Designing a nanobody against a bacterial acyltransferase domain

A tyrosine on a helix, offering both an aromatic ring and a hydrogen-bonding hydroxyl, marks this site on a bacterial acyltransferase domain-containing protein. Around it lie hydrophobic side chains and a few charged ones.

The target sequence, possibly one domain of the protein: GAQQLGMGRALLESCAAYRATFEEACGYFDELLDLPLRDVMFAEEGSEAAARLNETAYAQPALFTVEVALFRQLEQWGIAPDILLGHS

The starting nanobody: EVQLVESGGGLVQPGGSLRLSCTTSTSLFILYEMGWYRQAPGKQRELVASISFEGITNYADSMKGRFTISRDNARNTVFLEMNNLTTEDTAVYYCNAESIFGRRGDDDYWGQGTQVTVSS

In silico complex, binder last:
């Protein structure tokens, strides 16, 4: 929910590999979606845009975007990211 | 745009082995099912092996037991270990990347290919 998105916002602000990968993934998905993925993910709580995140068409890309960005950031930090993605 | 660069091809004697690799330019590598295809002169391109992000592999029947596909997600690289090669394995081998979301239709990404020649 909102706490998870707030944590992602902090990573975007402070983690270069996370941010670069997140932005690349958003660019990919925005060609497939009718609203920009970032706008849905960071929409104000209670808004119509925030509610779109409950739809599978947005939830799956959003989850995947966070996972791939985290994967690349953990690589930059020298942590073995395959463990984190192996259960999804 | 995803760019794929194959390497590791060459001339090898029957019974020999080669390891092909394919490196991608994208940070989004894990979004792609990776595959190796081959095309001999005058023949259609055929699947050799594919591997999902999770490591689930699929092999054409004639390659089972001789070829092994693997991927290194940290290095954005997919590999094909080819053992016990015969002259029938002579072909250009192509790396392929297909998005798991699938909406790009005929926009699979392909490498330029690497020649494998099995000859005594």
């Amino acid at each position: 929910g909102a706490q998870q998105l707030g944590m992602g916002r902090a990573l975007l602000e402070s983690c270069a590999a996370y941010r670069a990968t997140f932005e690349e993934a958003c660019g990919y998905f925005d060609e497939l979606l009718d609203l920009p993925l970032r706008d849905v993910m960071f929409a104000e709580e209670g808004s119509e845009a925030a509610a779109r995140l409950n739809e599978t068409a947005y939830a799956q890309p959003a989850l995947f975007t966070v996972e791939v960005a985290l994967f690349r950031q953990l690589e930059q930090w020298g942590i073995a990211p395959d463990i984190l993605l192996g259960h999804s | 745009e995803v760019q794929l660069v194959e390497s590791g091809g060459g001339l090898v004697q029957p019974g020999g082995s080669l390891r092909l690799s394919c490196t991608t330019s994208t940070s989004l590598f894990i979004l792609y099912e990776m595959g190796w295809y081959r095309q001999a002169p005058g023949k259609q391109r055929e699947l050799v092996a594919s591997i999902s992000f999770e490591g689930i592999t699929n092999y054409a029947d004639s390659m089972k037991g001789r070829f092994t596909i693997s991927r290194d997600n940290a290095r954005n690289t997919v590999f094909l270990e080819m053992n016990n090669l015969t002259t029938e394995d002579t072909a250009v081998y192509y790396c392929n990347a297909e998005s798991i979301f699938g909406r790009r239709g005929d926009d699979d990404y392909w490498g330029q290919g690497t020649q494998v020649t099995v000859s005594s």

All structures and binding outcomes here come from computation, not measurement. Numbering is sequential along each chain and follows no antibody scheme. Every mutation is made in the binder, on the best design so far, called the reference.

The first variant pairs S99->T with F101->N in CDR3. Binder S99 hydrogen-bonds to target Y28, and binder F101 rests against target F29, P61 and F64. Would this variant be preferred over the reference? No, the reference is predicted to bind better. The variant has no reliable binding pose. Losing the aromatic ring is a plausible cause, but the two effects cannot be separated.

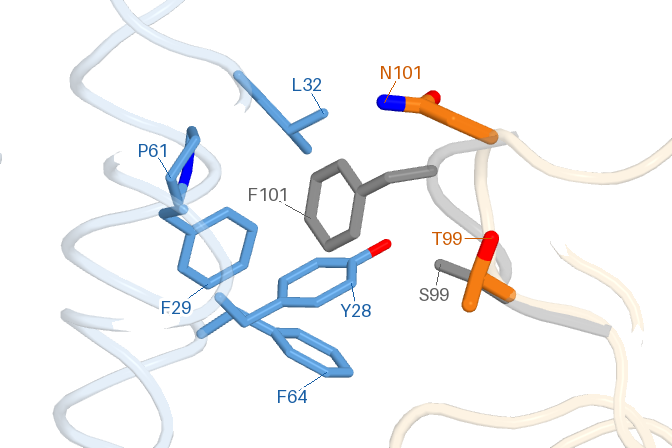
S99->T and F101->N laid onto the reference pose, with old side chains gray, new ones orange, and target Y28, F29, P61 and F64 blue. These views use one predicted model apiece and draw its polar contacts as dashes; the text counts only contacts that most of the models share.

In CDR1, binder L31 lies against target Y28 and F64. Is the L31->P variant going to bind worse? Yes, it is predicted to, and its placement becomes uncertain. Proline has less reach than leucine and restricts the backbone, so it may both withdraw from the two rings and distort the loop.

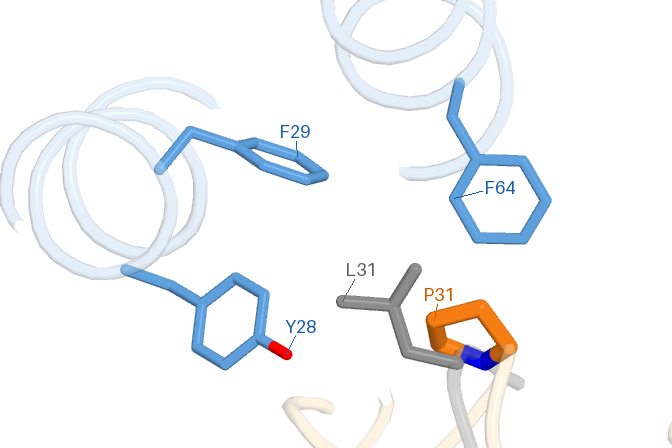
L31->P laid onto the reference pose, beside target Y28, F29 and F64.

S99->Y puts a large ring in place of the serine that hydrogen-bonds to target Y28. Does this variant bind more tightly than the reference? No, less tightly in the prediction, with no dependable pose. Tyrosine keeps a hydroxyl but holds it much farther from the backbone, probably too far for the same bond.

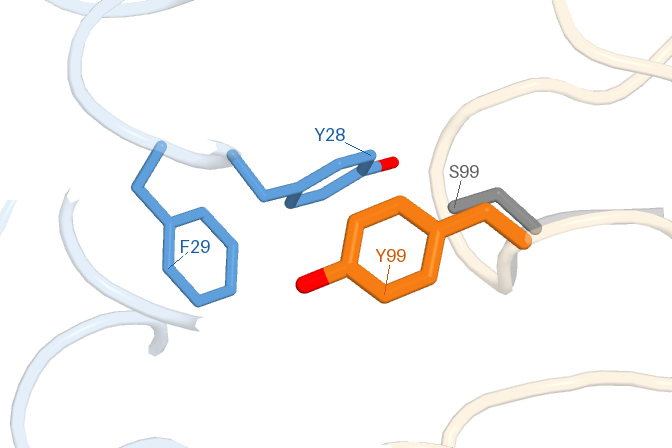
S99->Y overlaid on the reference pose, near target Y28 and F29.

Binder R103, in CDR3, leans on target L32. Is R103->W an improvement? No, it is a predicted step backward, and the binder cannot be placed with confidence. Although tryptophan is hydrophobic, its rigid rings may fit poorly where a flexible arginine can lie along the surface.

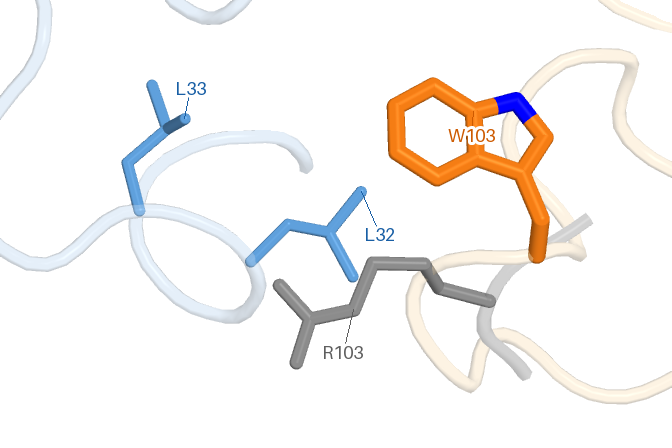
R103->W overlaid on the reference pose, near target L32 and L33.

F101->R replaces the ring that meets target F29, P61 and F64. With this mutation, does binding go down? Yes, predicted binding drops, and no clear pose emerges. This nonpolar patch probably offers little to compensate for burying a charge.

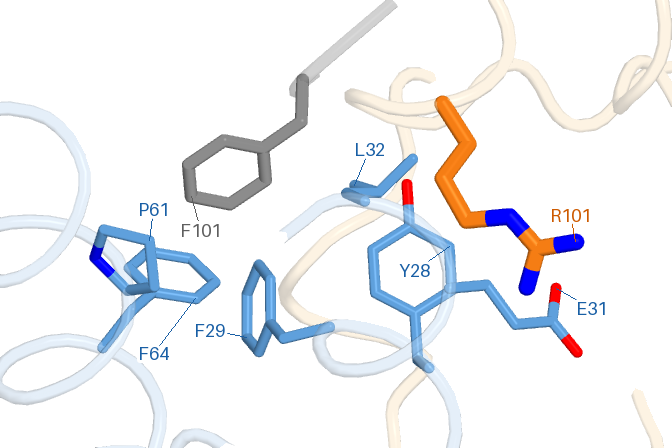
F101->R set on the reference pose, with target residues including F29, P61 and F64.

S99->V and F101->N together remove the hydroxyl bonded to target Y28 and the ring against target F29, P61 and F64. Would this variant be preferred? No, the computed comparison favors the reference, and the variant's contacts are unresolved. With either valine or threonine at binder position 99, the pairing loses. That casts suspicion on the shared asparagine without isolating it.

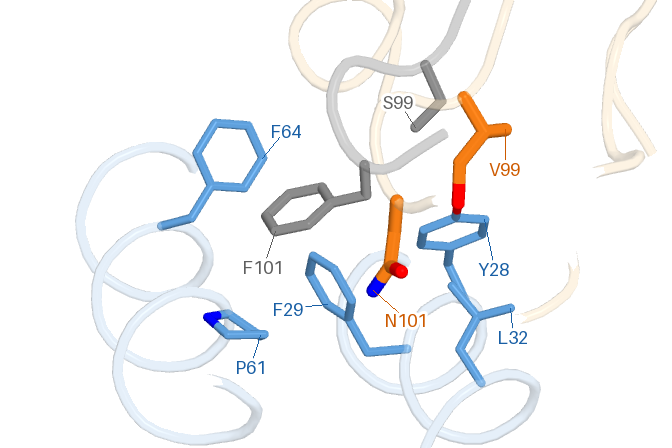
S99->V and F101->N with target Y28, F29, L32, P61 and F64.

L28->F and I30->L both alter CDR1. Binder L28 touches target E24, A25 and V68, while binder I30 touches target F64, V68 and L85. Is this variant going to bind worse? Yes, worse as modelled, with no trustworthy pose. Phenylalanine may be too bulky against the helix, though either mutation could contribute.

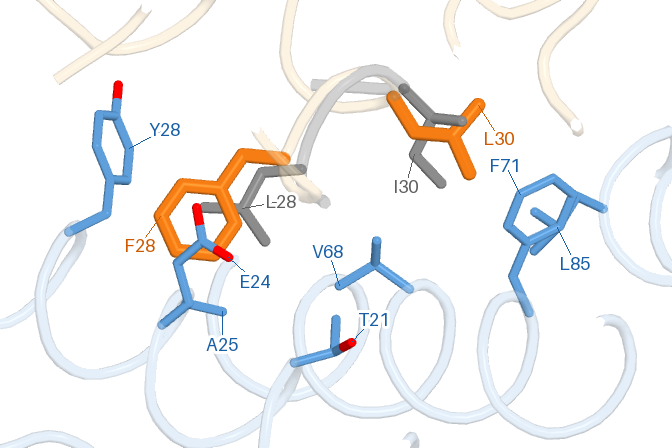
L28->F and I30->L set on the reference pose, near target E24, A25, V68, F71 and L85.

Next come S27->I and I100->V. Binder S27 makes a backbone hydrogen bond with target R72, and binder I100 has no consistent target contact. Does the pair bind more tightly than the reference? No, it is expected to bind less tightly, and its position is uncertain. A branched hydrophobe at binder position 27 might disturb the backbone bond, but an effect on CDR3 is also possible.

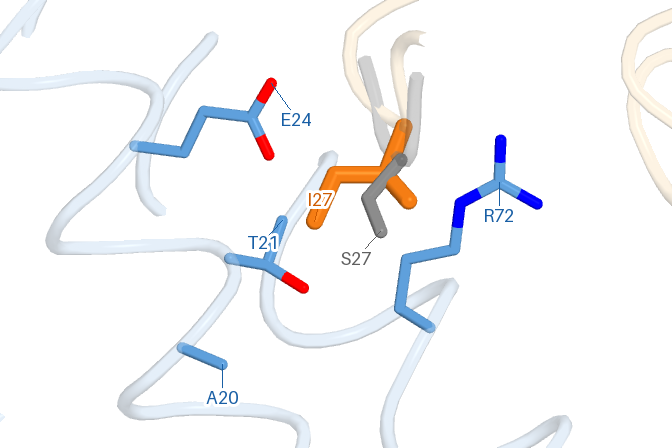
S27->I with target A20, T21, E24 and R72.

Binder G102 sits in CDR3 without a lasting target contact. Is G102->P an improvement? Yes, a predicted improvement, and it becomes the reference. The proline only grazes target Y28 and L32, but its neighbours gain contacts. Binder F101 adds a backbone hydrogen bond with target Y28, and binder R103 now lies against target Y28 and E31. Proline probably holds a flexible loop in a shape that suits the helix.

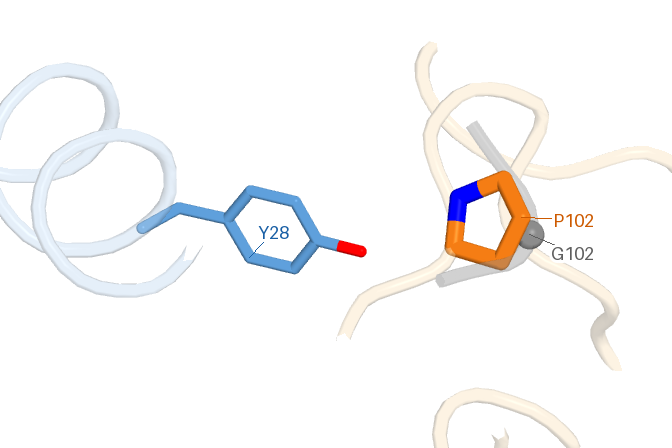
G102->P beside target Y28.

Binder E54 in CDR2 brushes target S88, and binder D107 in CDR3 hydrogen-bonds to target Y28. If E54->L and D107->E are introduced, does binding go down? Yes, computed binding falls. Neither new residue keeps a stable contact. Glutamate's extra carbon may carry the carboxylate out of position for the tyrosine, although the CDR2 mutation may share the blame.

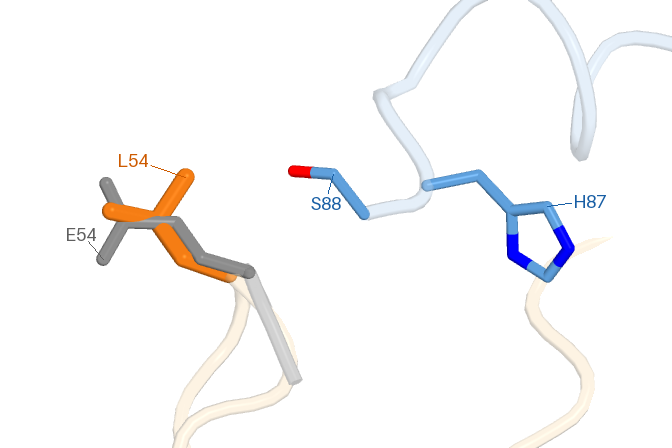
E54->L near target H87 and S88.

F29->L changes a CDR1 residue in slight contact with target R72, and R104->E reverses a CDR3 charge with no regular partner on the target. Would this variant be preferred? No, the reference is predicted to bind far better, and the variant lacks a credible pose. The sparse contacts do not explain so large a loss. Loop support or overall charge may be involved.

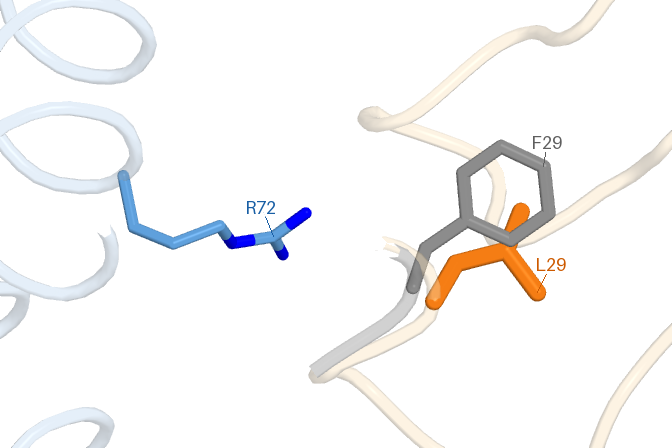
Binder F29->L near target R72.

L28->I reshapes the side chain against target E24, A25 and V68, while G105->P changes a CDR3 residue with no persistent contact. Is this variant going to bind worse? No, it is predicted to bind far better, and both mutations enter the reference. Binder I28 keeps the old contacts and adds target Y28, and binder S27 gains a backbone hydrogen bond with target E24. Binder P105 still makes no steady contact. A closer CDR1 fit, a stiffer CDR3 or both could be responsible.

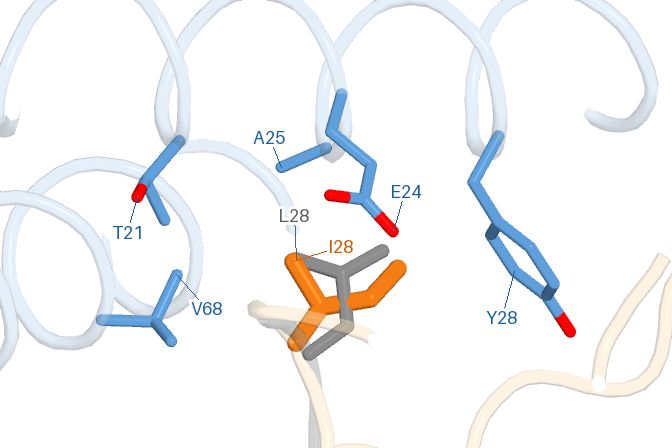
L28->I among target T21, E24, A25, Y28 and V68.

Binder I30 now touches target F64 and V68. Binder R103 lies along target Y28, E31 and L32, forming a salt bridge with the glutamate. Does a variant with I30->L and R103->K bind more tightly? No, less tightly by prediction. The leucine adds target F71 and the lysine keeps arginine's contacts, but neighbouring binder R104 loses a salt bridge with target E31. That indirect loss may account for the result.

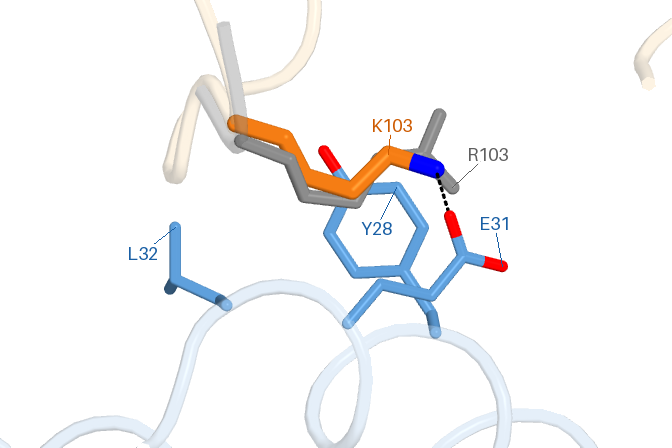
R103->K beside target Y28, E31 and L32.

Now I30->L comes alone, at the position facing target F64 and V68. Is it an improvement? No, predicted binding is about on par, so the reference keeps isoleucine. Leucine also reaches target F71 and L85, but touching more residues brings no evident gain. By comparison, R103->K looks like the harmful part of the previous pair, and L28->F becomes the likelier culprit in the earlier one.

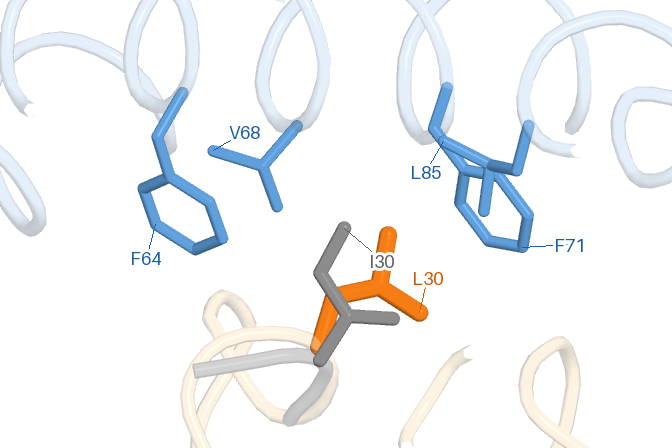
I30->L among target F64, V68, F71 and L85.

Binder S27 now touches target T21, hydrogen-bonds to target E24, and makes backbone bonds with target E24 and R72. With S27->N, does binding go down? Yes, modelled binding drops. Asparagine keeps those contacts, and there is new packing between binder L31 and target F29, and from binder Y32 and S99 to target Y28. However, binder F101 loses target Q60, and binder D107 loses its bond to target Y28. The larger side chain may shift the binder enough to unsettle CDR3.

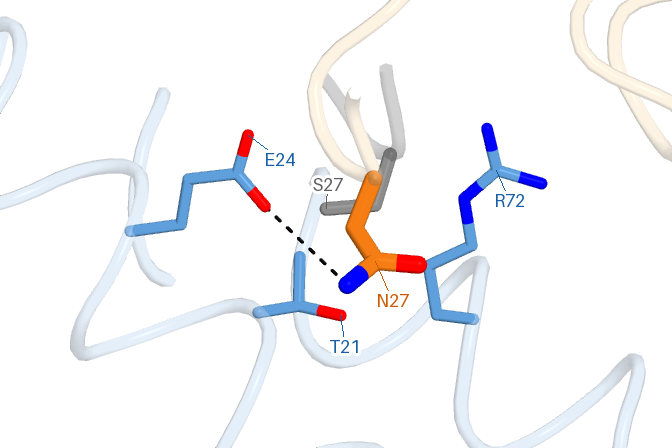
S27->N with target T21, E24 and R72.

Binder F53, in CDR2, only skims target L85. Would F53->A be preferred over the reference? Yes, it is predicted to bind better and is carried forward. Alanine keeps the glancing contact, and binder S27 gains a hydrogen bond to target T21. Removing a bulky, little-used ring may let the binder settle more comfortably, though the local contacts do not show why.

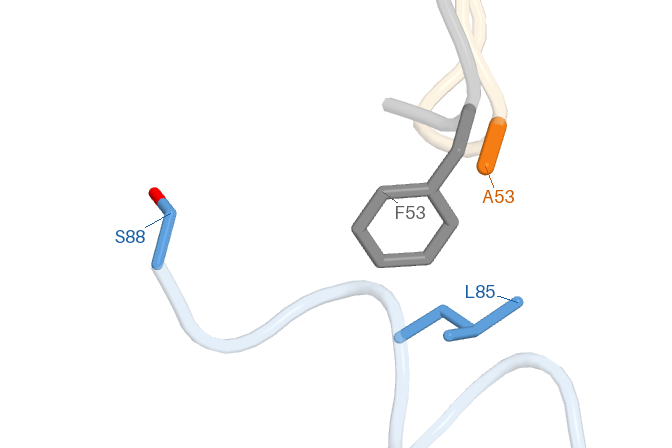
F53->A near target L85 and S88.

Binder F101 now rests on target F29, Q60, P61 and F64 and makes a backbone bond with target Y28. Is the F101->S variant going to bind worse? Yes, far worse in the prediction, with no reliable pose. Serine could in principle keep the backbone bond, so the loss probably reflects the missing hydrophobic ring.

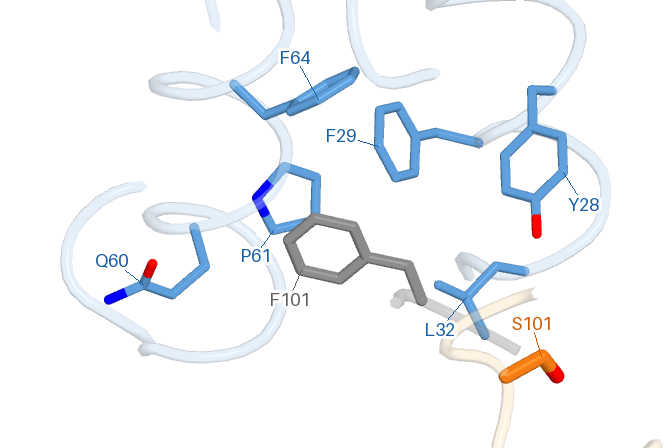
F101->S laid onto the reference pose, near target Y28, F29, Q60, P61 and F64.

The best design overall carries L28->I, F53->A, G102->P and G105->P. It is predicted to bind far better than the starting nanobody, and its interface is modelled with confidence.

Its sequence: EVQLVESGGGLVQPGGSLRLSCTTSTSIFILYEMGWYRQAPGKQRELVASISAEGITNYADSMKGRFTISRDNARNTVFLEMNNLTTEDTAVYYCNAESIFPRRPDDDYWGQGTQVTVSS

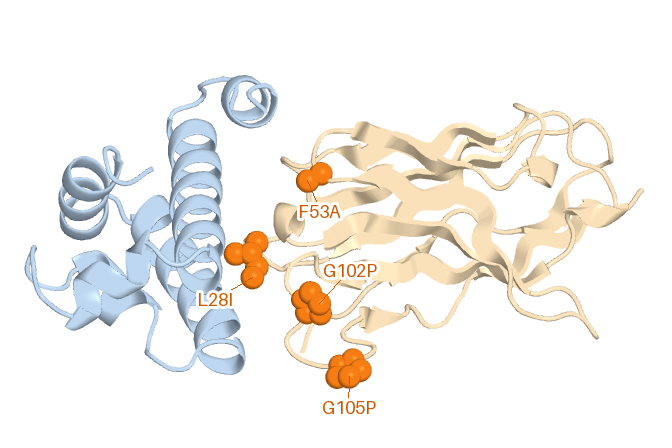
The final complex, with the target pale blue, the binder pale orange and side chains that differ from the start as orange spheres.

The predictions favor a binder that covers the target's helices with well-fitted hydrophobic side chains. Binder F101 supplies a ring for target F29, P61 and F64. Binder I28 and L31 meet target Y28, while isoleucine or leucine at binder position 30 covers target F64 and V68. Polar contacts surround this core. Binder S99 and D107 bond to target Y28, binder T26 and a small S27 bond to target E24, and binder R103 pairs with target E31. Binder framework residues N73, A74 and N76 hold target R72.

The predictions also favor proline at binder position 102, a small side chain at 53, and proline at 105 in company with isoleucine at 28. They argue against polar or charged replacements at 101, proline at 31, tyrosine at 99, larger residues at 27, and tryptophan or, probably, lysine at 103.